# Fitting a minibinder to the helical face of YvaM

On one side of YvaM, an AB hydrolase superfamily protein from Bacillales, helices form a surface of leucines, isoleucines and aromatic side chains, with lysines scattered around it. An 83-residue helical minibinder covers this patch.

Target sequence: MPMLDVDGNSLYYSVKGKGVPIVFIHPPVLTSVNFQYQMEELSEEFKVITFDIRGHGRSQYSRLPVTYPRIIEDIKHLLDHLKIKKAIICGYSTGGSIVLEYLLSCADRALGGIVIGGMSEVRDKYLKQKISLGISLAKKDAVPILALSISWSNSNTEKLFNKMFNEALKGDARNIEQYYHYSLHYNCTHQLEKINLPILLIYGKKDKPLYYYANLLHEKLPCTELKFIDHAKHQIPTKAANPLNESIKNFIHSQTV

Starting binder: MTRRQREAQRAFNEFLPLLEKALEQYKGNPNYTKEDIKKMRLFTFINFLQSKGLFGAGPEYQDLIDEQEEELRELFAEVLDTY

Predicted starting complex, target first:
């Protein structure tokens, strides 16, 4: 199993394929398993890179707080280890906020970004409530409940559910709480106009509550392409994998770098 | 019930036994209050509704969400109030 030591912290990662490198970033509680359909299909044309964030899945828990800057440093260490100067950075849900922060702080290590059902801020009451409940449950060490709930909602088969659930169960409650907490308070909306790299924004057409965030990002980002996937809801990487993967291919192909 | 409500209820009924089994380790445990268990159910329910495109919103979509929320509260009221 590929493991990278990052300043005494063991990080699980996976690499498949050759070509333009793409790094995938999962949200709190989930793991790199969430991107298995991207790993399988996109690796035919691209170098697909997934990893488990500190305290998630097979990655060691972190004594230091899990924050967006720390996750971004881990990504840079992973890219250095793989001898990759620049990559496409792709994030799902709150992982999309990390894409935005990466492009703000590390533009020289990026080819562009892909935001899947993501946001520059958490503003509406329902998303605030969901994340706040995640914080509360993590503080009470209720990882089995977090893992069960999120793995069920993100899986489209029993086999995938069992795989996601078993990996999510390994999560460290303290590090999960820290990732949720940082995500709840993160806001880069006033900085979006500084991002000059191309960004693909992808949302489910039936995920209408996220349209506010989609439109906000499309309005403020200088170089974006916004796509809504027909019939898709929030859990796009698993439940709408085929149209997502086609959109990613088209985006990268259109970016003659 | 609408077709959307029937589909959501059937899927949740398949999931509910798994959730209640997982909750047994916390019931009767003095380290966990009734409020803790209520939060566990609420977190799960919110994630389930979001996976069906039925919950979560930005401010400009509040009217649509309020309508959908009322339908779903009626359907799942018993689950939301139990602990």
């Amino acid at each position: 199993m590929p493991m990278l030591d990052v300043d005494g912290n063991s990080l699980y990662y996976s690499v498949k394929g050759k070509g333009v490198p793409i790094v995938f970033i999962h949200p709190p509680v989930l793991t790199s398993v969430n991107f298995q359909y991207q790993m399988e299909e996109l690796s035919e044309e691209f170098k697909v890179i997934t990893f488990d964030i500190r305290g998630h899945g097979r990655s060691q828990y972190s004594r230091l707080p899990v924050t967006y800057p720390r996750i971004i440093e881990d990504i840079k260490h992973l890219l250095d280890h793989l001898k990759i100067k620049k990559a496409i950075i792709c994030g799902y849900s709150t992982g999309g906020s990390i894409v935005l922060e990466y492009l703000l702080s590390c533009a020289d290590r990026a080819l562009g970004g892909i935001v899947i059902g993501g946001m520059s801020e958490v503003r509406d009451k329902y998303l605030k409530q969901k994340i706040s409940l995640g914080i509360s449950l993590a503080k009470k060490d209720a990882v089995p409940i977090l893992a069960l709930s999120i793995s069920w909602s993100n899986s489209n088969t029993e086999k995938l559910f069992n795989k996601m659930f078993n990996e999510a169960l390994k999560g460290d409650a303290r590090n999960i709480e820290q990732y949720y907490h940082y995500s709840l308070h993160y806001n880069c909306t006033h900085q979006l106009e500084k991002i000059n790299l191309p960004i693909l924004l992808i949302y489910g057409k039936k995920d209408k509550p996220l349209y506010y965030y989609a439109n906000l990002l499309h309005e403020k980002l200088p170089c974006t392409e916004l796509k809504f996937i027909d019939h898709a809801k929030h859990q796009i990487p698993t439940k709408a994998a085929n149209p997502l993967n086609e959109s990613i291919k088209n985006f990268i192909h259109s970016q003659t770098v | 019930m609408t077709r959307r409500q029937r589909e959501a209820q059937r899927a949740f009924n398949e999931f509910l036994p798994l959730l209640e089994k997982a909750l047994e380790q916390y019931k009767g445990n003095p380290n966990y209050t009734k409020e803790d268990i209520k939060k566990m159910r609420l977190f799960t329910f919110i994630n389930f509704l979001q996976s069906k495109g039925l919950f979560g919103a930005g401010p400009e979509y509040q009217d649509l969400i309020d309508e959908q929320e009322e339908e779903l509260r009626e359907l799942f009221a018993e689950v939301l109030d139990t602990y």

The structures and the shifts in binding described here all come from computation, and none has been measured. Each round alters the parent sequence, meaning the best design so far, and only a predicted gain is carried forward. Residues numbered above 100 belong to the target, and the rest to the binder.

## 1. What does F15W+K39N+Y61N do?

Phe15 rests on the target's Leu148 and Trp152, Lys39 meets Leu133, and Tyr61 grazes the region around Pro209. Predicted affinity holds steady, so the parent sequence stays. Trp15 and Asn39 keep the same partners, while Asn61 has no lasting contact, suggesting some tolerance at these positions.

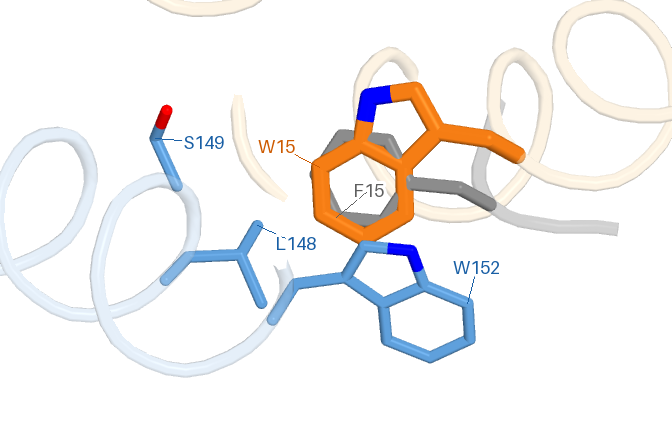
F15W, with the old side chain gray, the new one orange, and target Leu148, Ser149 and Trp152 blue. Each close-up shows one of several predicted models, with close polar atoms joined by dashes; the text counts only contacts that most of the models share.

## 2. How does L42D+F55I+A57L fare?

Leu42, in helix 2, touches Leu133. In the following loop, Phe55 lies against Tyr126, and Ala57 touches Pro209 while its backbone hydrogen-bonds to Asp124. The result is a predicted gain, and all three replacements enter the parent sequence.

Asp42 still meets Leu133, Ile55 spans Tyr126 and Pro209, and Leu57 loses the hydrogen bond. The loop may fit better, but no single replacement can take the credit.

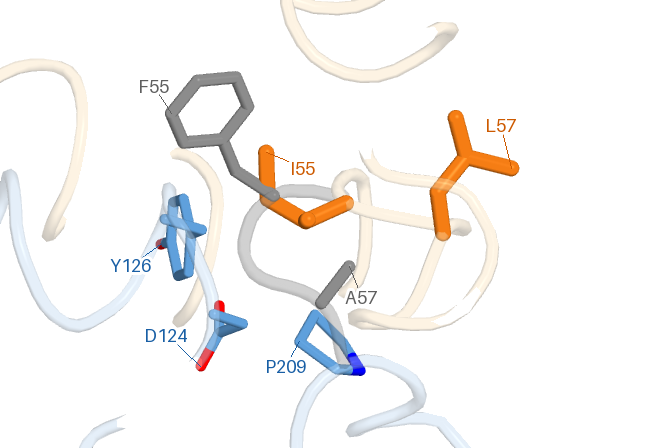
F55I and A57L beside target Asp124, Tyr126 and Pro209.

## 3. What happens with T44N?

Thr44, in helix 2, sits against Ser149 and hydrogen-bonds to it. A large predicted loss follows. Asn44 keeps the contact without the bond, and its longer amide may fit poorly where compact threonine sat.

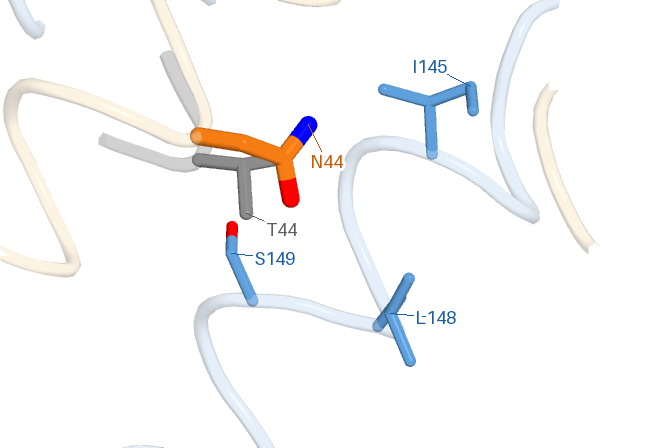
T44N near target Ile145, Leu148 and Ser149.

## 4. Does the charge reversal R4E matter?

Arg4, early in helix 1, lies close to Lys206, which is also positive. The replacement is expected to enhance affinity greatly and is kept. Glu4 forms a salt bridge with Lys206, so the likely explanation is that repulsion becomes attraction.

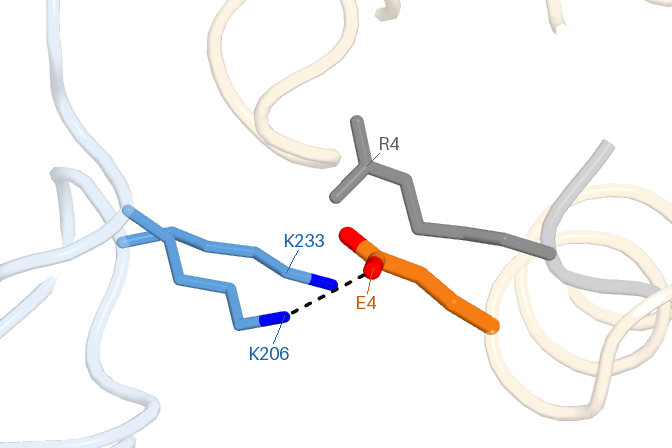
R4E with target Lys206 and Lys233.

## 5. What comes of E4D+Y26V+F43W?

Glu4 pairs with Lys206, and Tyr26 touches Ile145 and hydrogen-bonds to its backbone. Phe43 nestles among Leu133, Leu137, Leu146 and Ile150. Together, the replacements are expected to reduce affinity.

Asp4 retains the salt bridge, Val26 loses the backbone bond, and Trp43 makes its own to Ile145. Crowding by tryptophan or the missing tyrosine could be responsible.

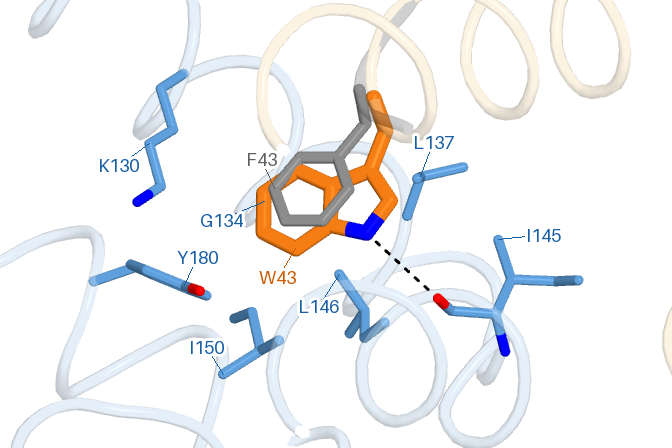
F43W among target residues including Leu137, Ile145, Leu146 and Ile150.

## 6. Does E78D make a difference?

Glu78, in helix 3, has no stable contact with the target. Predicted binding is essentially unchanged. Asp78 has none either, and it preserves the charge, which probably explains the result.

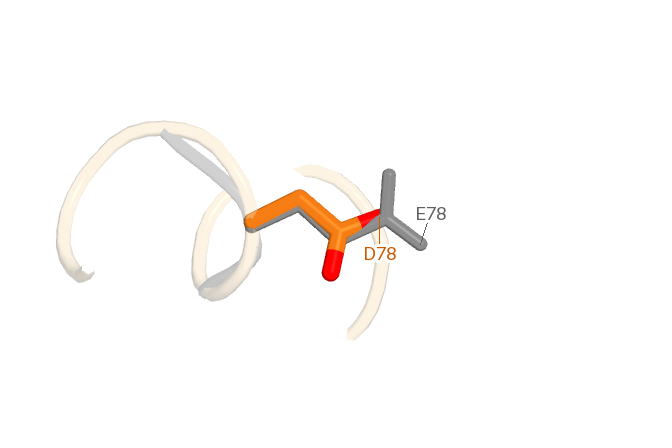
E78D, with no target residue near enough to draw.

## 7. Where does F15A+L23M+Y32L lead?

Phe15 covers Leu148 and Trp152, and Leu23 brushes Ile145. Tyr32, in a loop, hydrogen-bonds to the backbones of Lys140 and Asp141. The predicted loss is large.

Met23 settles against Ile145, but Ala15 no longer reaches Leu148, and Leu32 falls out of steady contact. Removing both aromatic rings plausibly costs more than methionine returns.

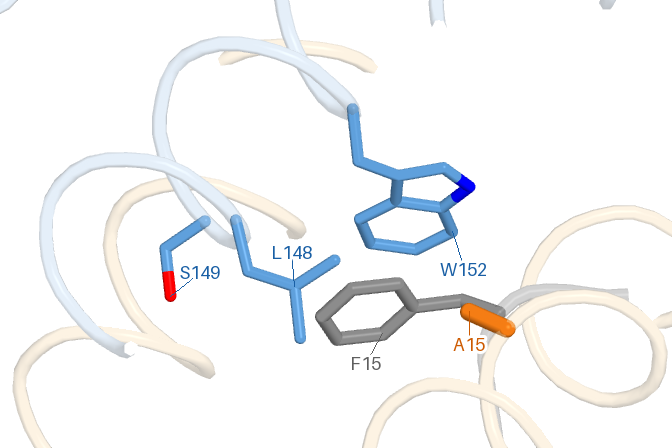
F15A facing target Leu148, Ser149 and Trp152.

## 8. What is the effect of Y26F+K39A+S51G?

Tyr26 bonds to the Ile145 backbone, Lys39 lies along Leu133, Ser136 and Leu137, and Ser51 touches Ser153. This set is expected to reduce affinity sharply.

Phe26 lacks the bonding hydroxyl, Ala39 hardly reaches the target, and the Glu4 salt bridge disappears. A new backbone hydrogen bond from Gly51 to Lys239 apparently cannot compensate.

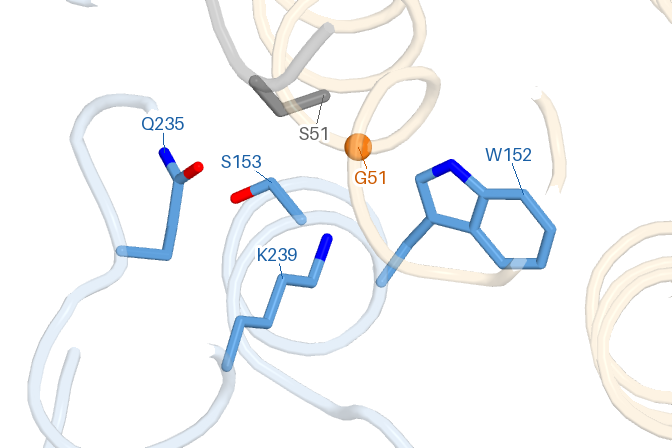
S51G with target Trp152, Ser153, Gln235 and Lys239.

## 9. How does the interface take L19F+Y26F+G53N?

Leu19 contacts Leu148, Tyr26 holds Ile145, and the loop residue Gly53 skims Lys206 and Lys233. The combination brings a large predicted loss.

Phe19 reaches both Ile145 and Leu148, while Asn53 only grazes Lys239. The Tyr26 hydrogen bond and Glu4 salt bridge vanish again, which may outweigh the added packing.

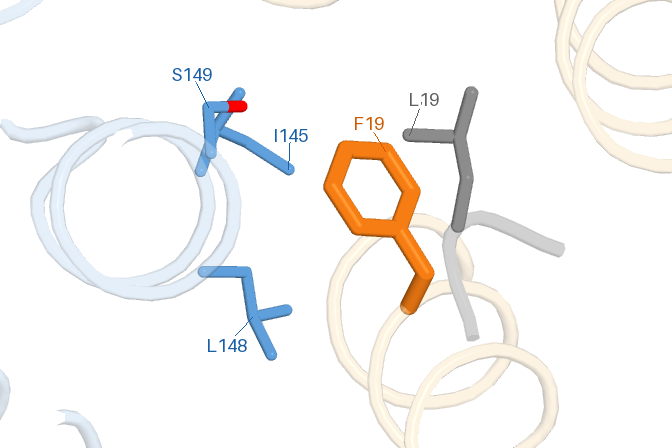
L19F against target Ile145, Leu148 and Ser149.

## 10. What about E4Y+Q25D+F43E?

Glu4 pairs with Lys206, Gln25 touches Pro144, and Phe43 fills the leucine-lined hollow. The outcome is a large predicted loss. The binder cannot be placed reliably, so its new contacts are unknown. Burying a carboxylate among hydrophobic groups is a likely problem, as is removing the charge at position 4.

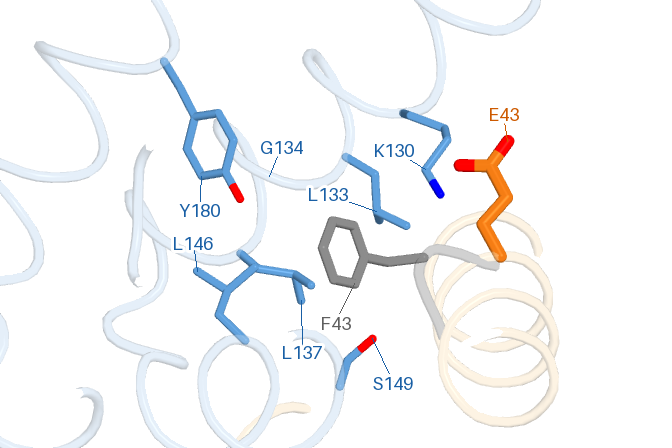
F43E with target residues including Lys130, Leu133, Leu137 and Leu146.

## 11. How does helix 2 respond to K39Y+I46K+Q50N?

Lys39 runs beside Leu133, Ser136 and Leu137, Ile46 meets Tyr126, Gln129 and Lys130, and Gln50 hydrogen-bonds to Lys130. These replacements are expected to reduce affinity substantially.

Tyr39 loses Leu137, Lys46 shifts to Leu133, and Asn50 makes only glancing contacts. A positive charge near Lys130 and a shorter amide could both disturb this region.

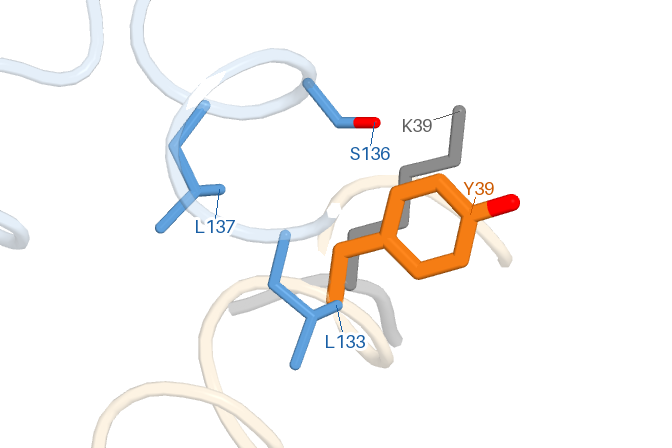
K39Y alongside target Leu133, Ser136 and Leu137.

## 12. What does Q50I do on its own?

Besides bonding to Lys130, Gln50 leans on His234. The replacement gives a predicted loss. Ile50 presses against Tyr126 and Lys130, but its side chain cannot hydrogen-bond, suggesting that packing alone is a poor substitute here.

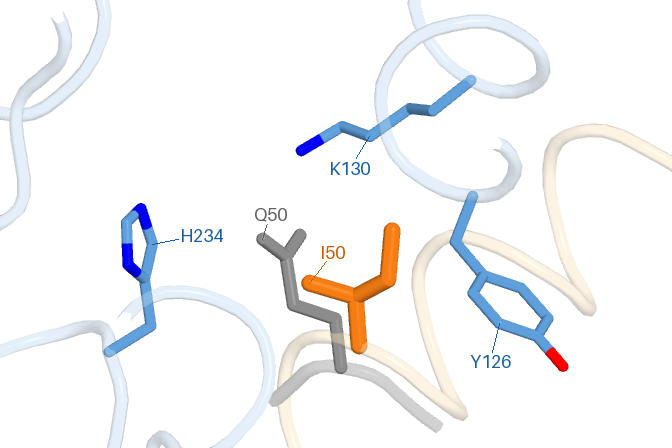
Q50I near target Tyr126, Lys130 and His234.

## 13. How does Y32M compare?

Tyr32 lies against Lys140 and bonds to the backbone there and at Asp141. Predicted affinity stays about level. Met32 gives up the bonds but keeps the Lys140 contact, so packing may matter more here than the hydroxyl does.

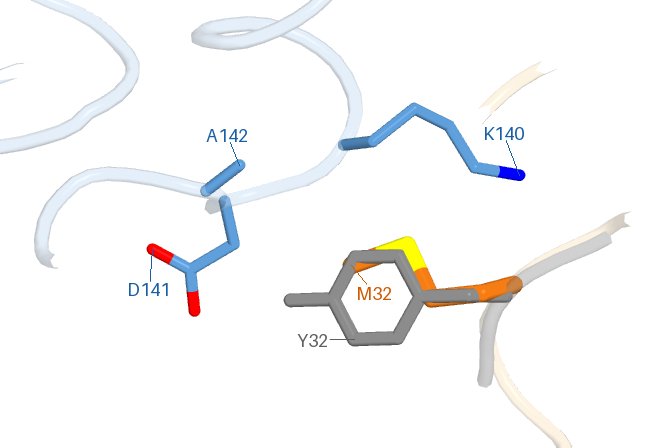
Y32M beside target Lys140, Asp141 and Ala142.

## 14. Does N31Y shift the balance?

The loop residue Asn31 only brushes Lys140. Neither a gain nor a loss is predicted. Tyr31 adds packing and a backbone hydrogen bond with Lys140, so the contacts alone do not explain the flat result.

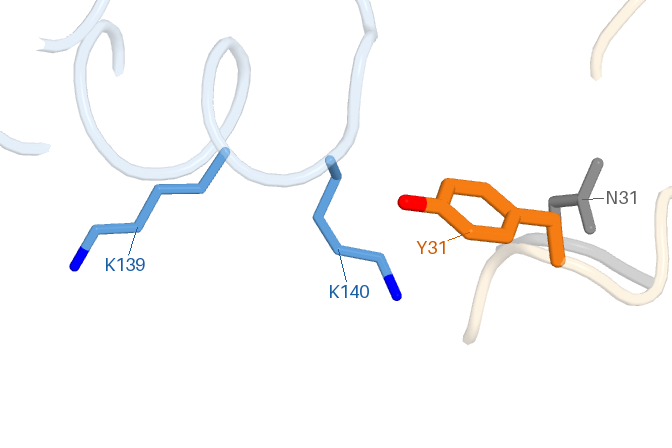
N31Y next to target Lys139 and Lys140.

## 15. What follows from I55L?

Ile55 touches Tyr126 and Pro209. Expected affinity remains much the same. Leu55 keeps both partners, so the position of the side chain's branch seems unimportant.

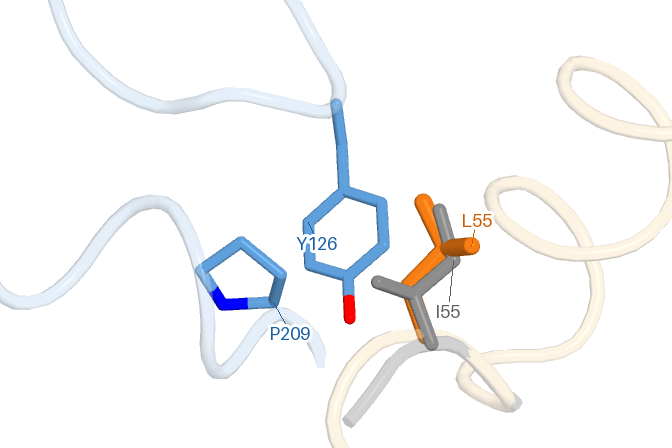
I55L with target Tyr126 and Pro209.

## 16. How does Q50D play out?

Gln50 touches His234 and hydrogen-bonds to the positively charged Lys130. Aspartate is expected to reduce affinity.

Asp50 gains a salt bridge to Lys130 and a hydrogen bond to Tyr126, but the His234 contact and the Glu4 salt bridge are lost. The shorter side chain may satisfy its neighbors at the expense of the binder's overall seating.

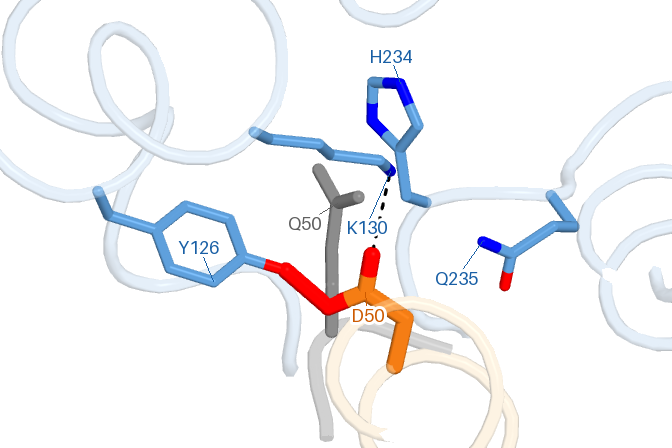
Q50D among target Tyr126, Lys130, His234 and Gln235.

## 17. What does D42I change?

Asp42 sits against the hydrophobic Leu133. The replacement produces a large predicted loss. Ile42 touches the same leucine, so local contacts offer no explanation. Helix 1 loses contacts with Pro144, Leu148 and Phe161, hinting at a wider shift.

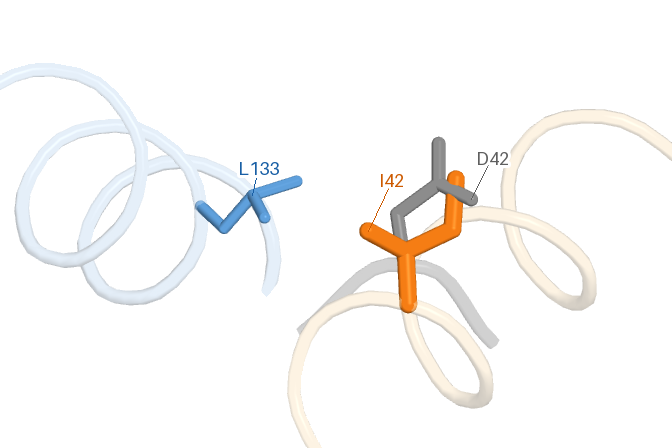
D42I beside target Leu133.

## 18. What is the result of K52Q?

Lys52, at the end of helix 2, rests on Trp152 close to Lys239. There is a predicted gain, and the replacement is kept. Gln52 only skims Trp152 and Lys233, so relief of charge repulsion is the likely benefit.

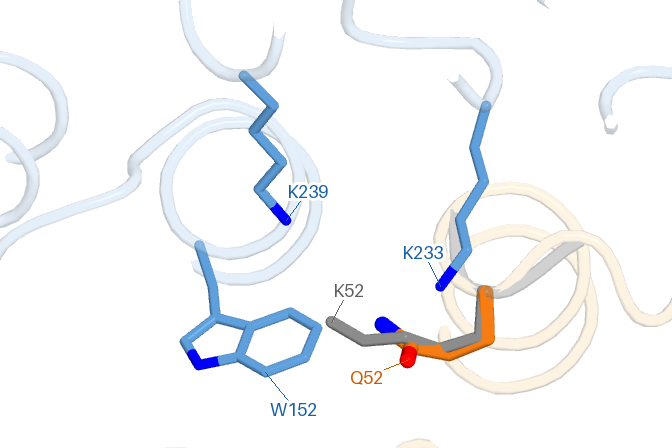
K52Q with target Trp152, Lys233 and Lys239.

## What does YvaM want from a binder?

The best design carries R4E+L42D+K52Q+F55I+A57L, a large predicted gain over the start.

Final sequence: MTREQREAQRAFNEFLPLLEKALEQYKGNPNYTKEDIKKMRDFTFINFLQSQGLIGLGPEYQDLIDEQEEELRELFAEVLDTY

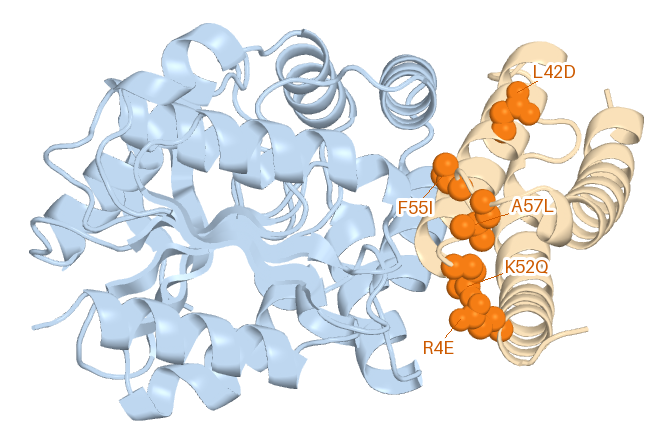
The final complex, with the target pale blue, the binder pale orange, and side chains that differ from the start as orange spheres.

The predictions favor a hydrophobic center, with Phe43 among the target's leucines, Phe15 on Trp152, Tyr26 on Ile145 and Ile46 beside Lys130. These positions change only in combinations, so their individual contributions remain uncertain.

Single replacements give firmer guidance. Threonine is preferred to asparagine at 44, glutamine to isoleucine or aspartate at 50, and aspartate to isoleucine at 42. Near the target's Lys206 and Lys239, the predictions favor acidic Glu4 and neutral Gln52. The loops are more forgiving, accepting tyrosine at 31, methionine at 32 and leucine at 55.

The predictions argue against positive charges facing those lysines, and probably against a charge buried at 43. They also caution against trusting a new local contact when established ones disappear elsewhere.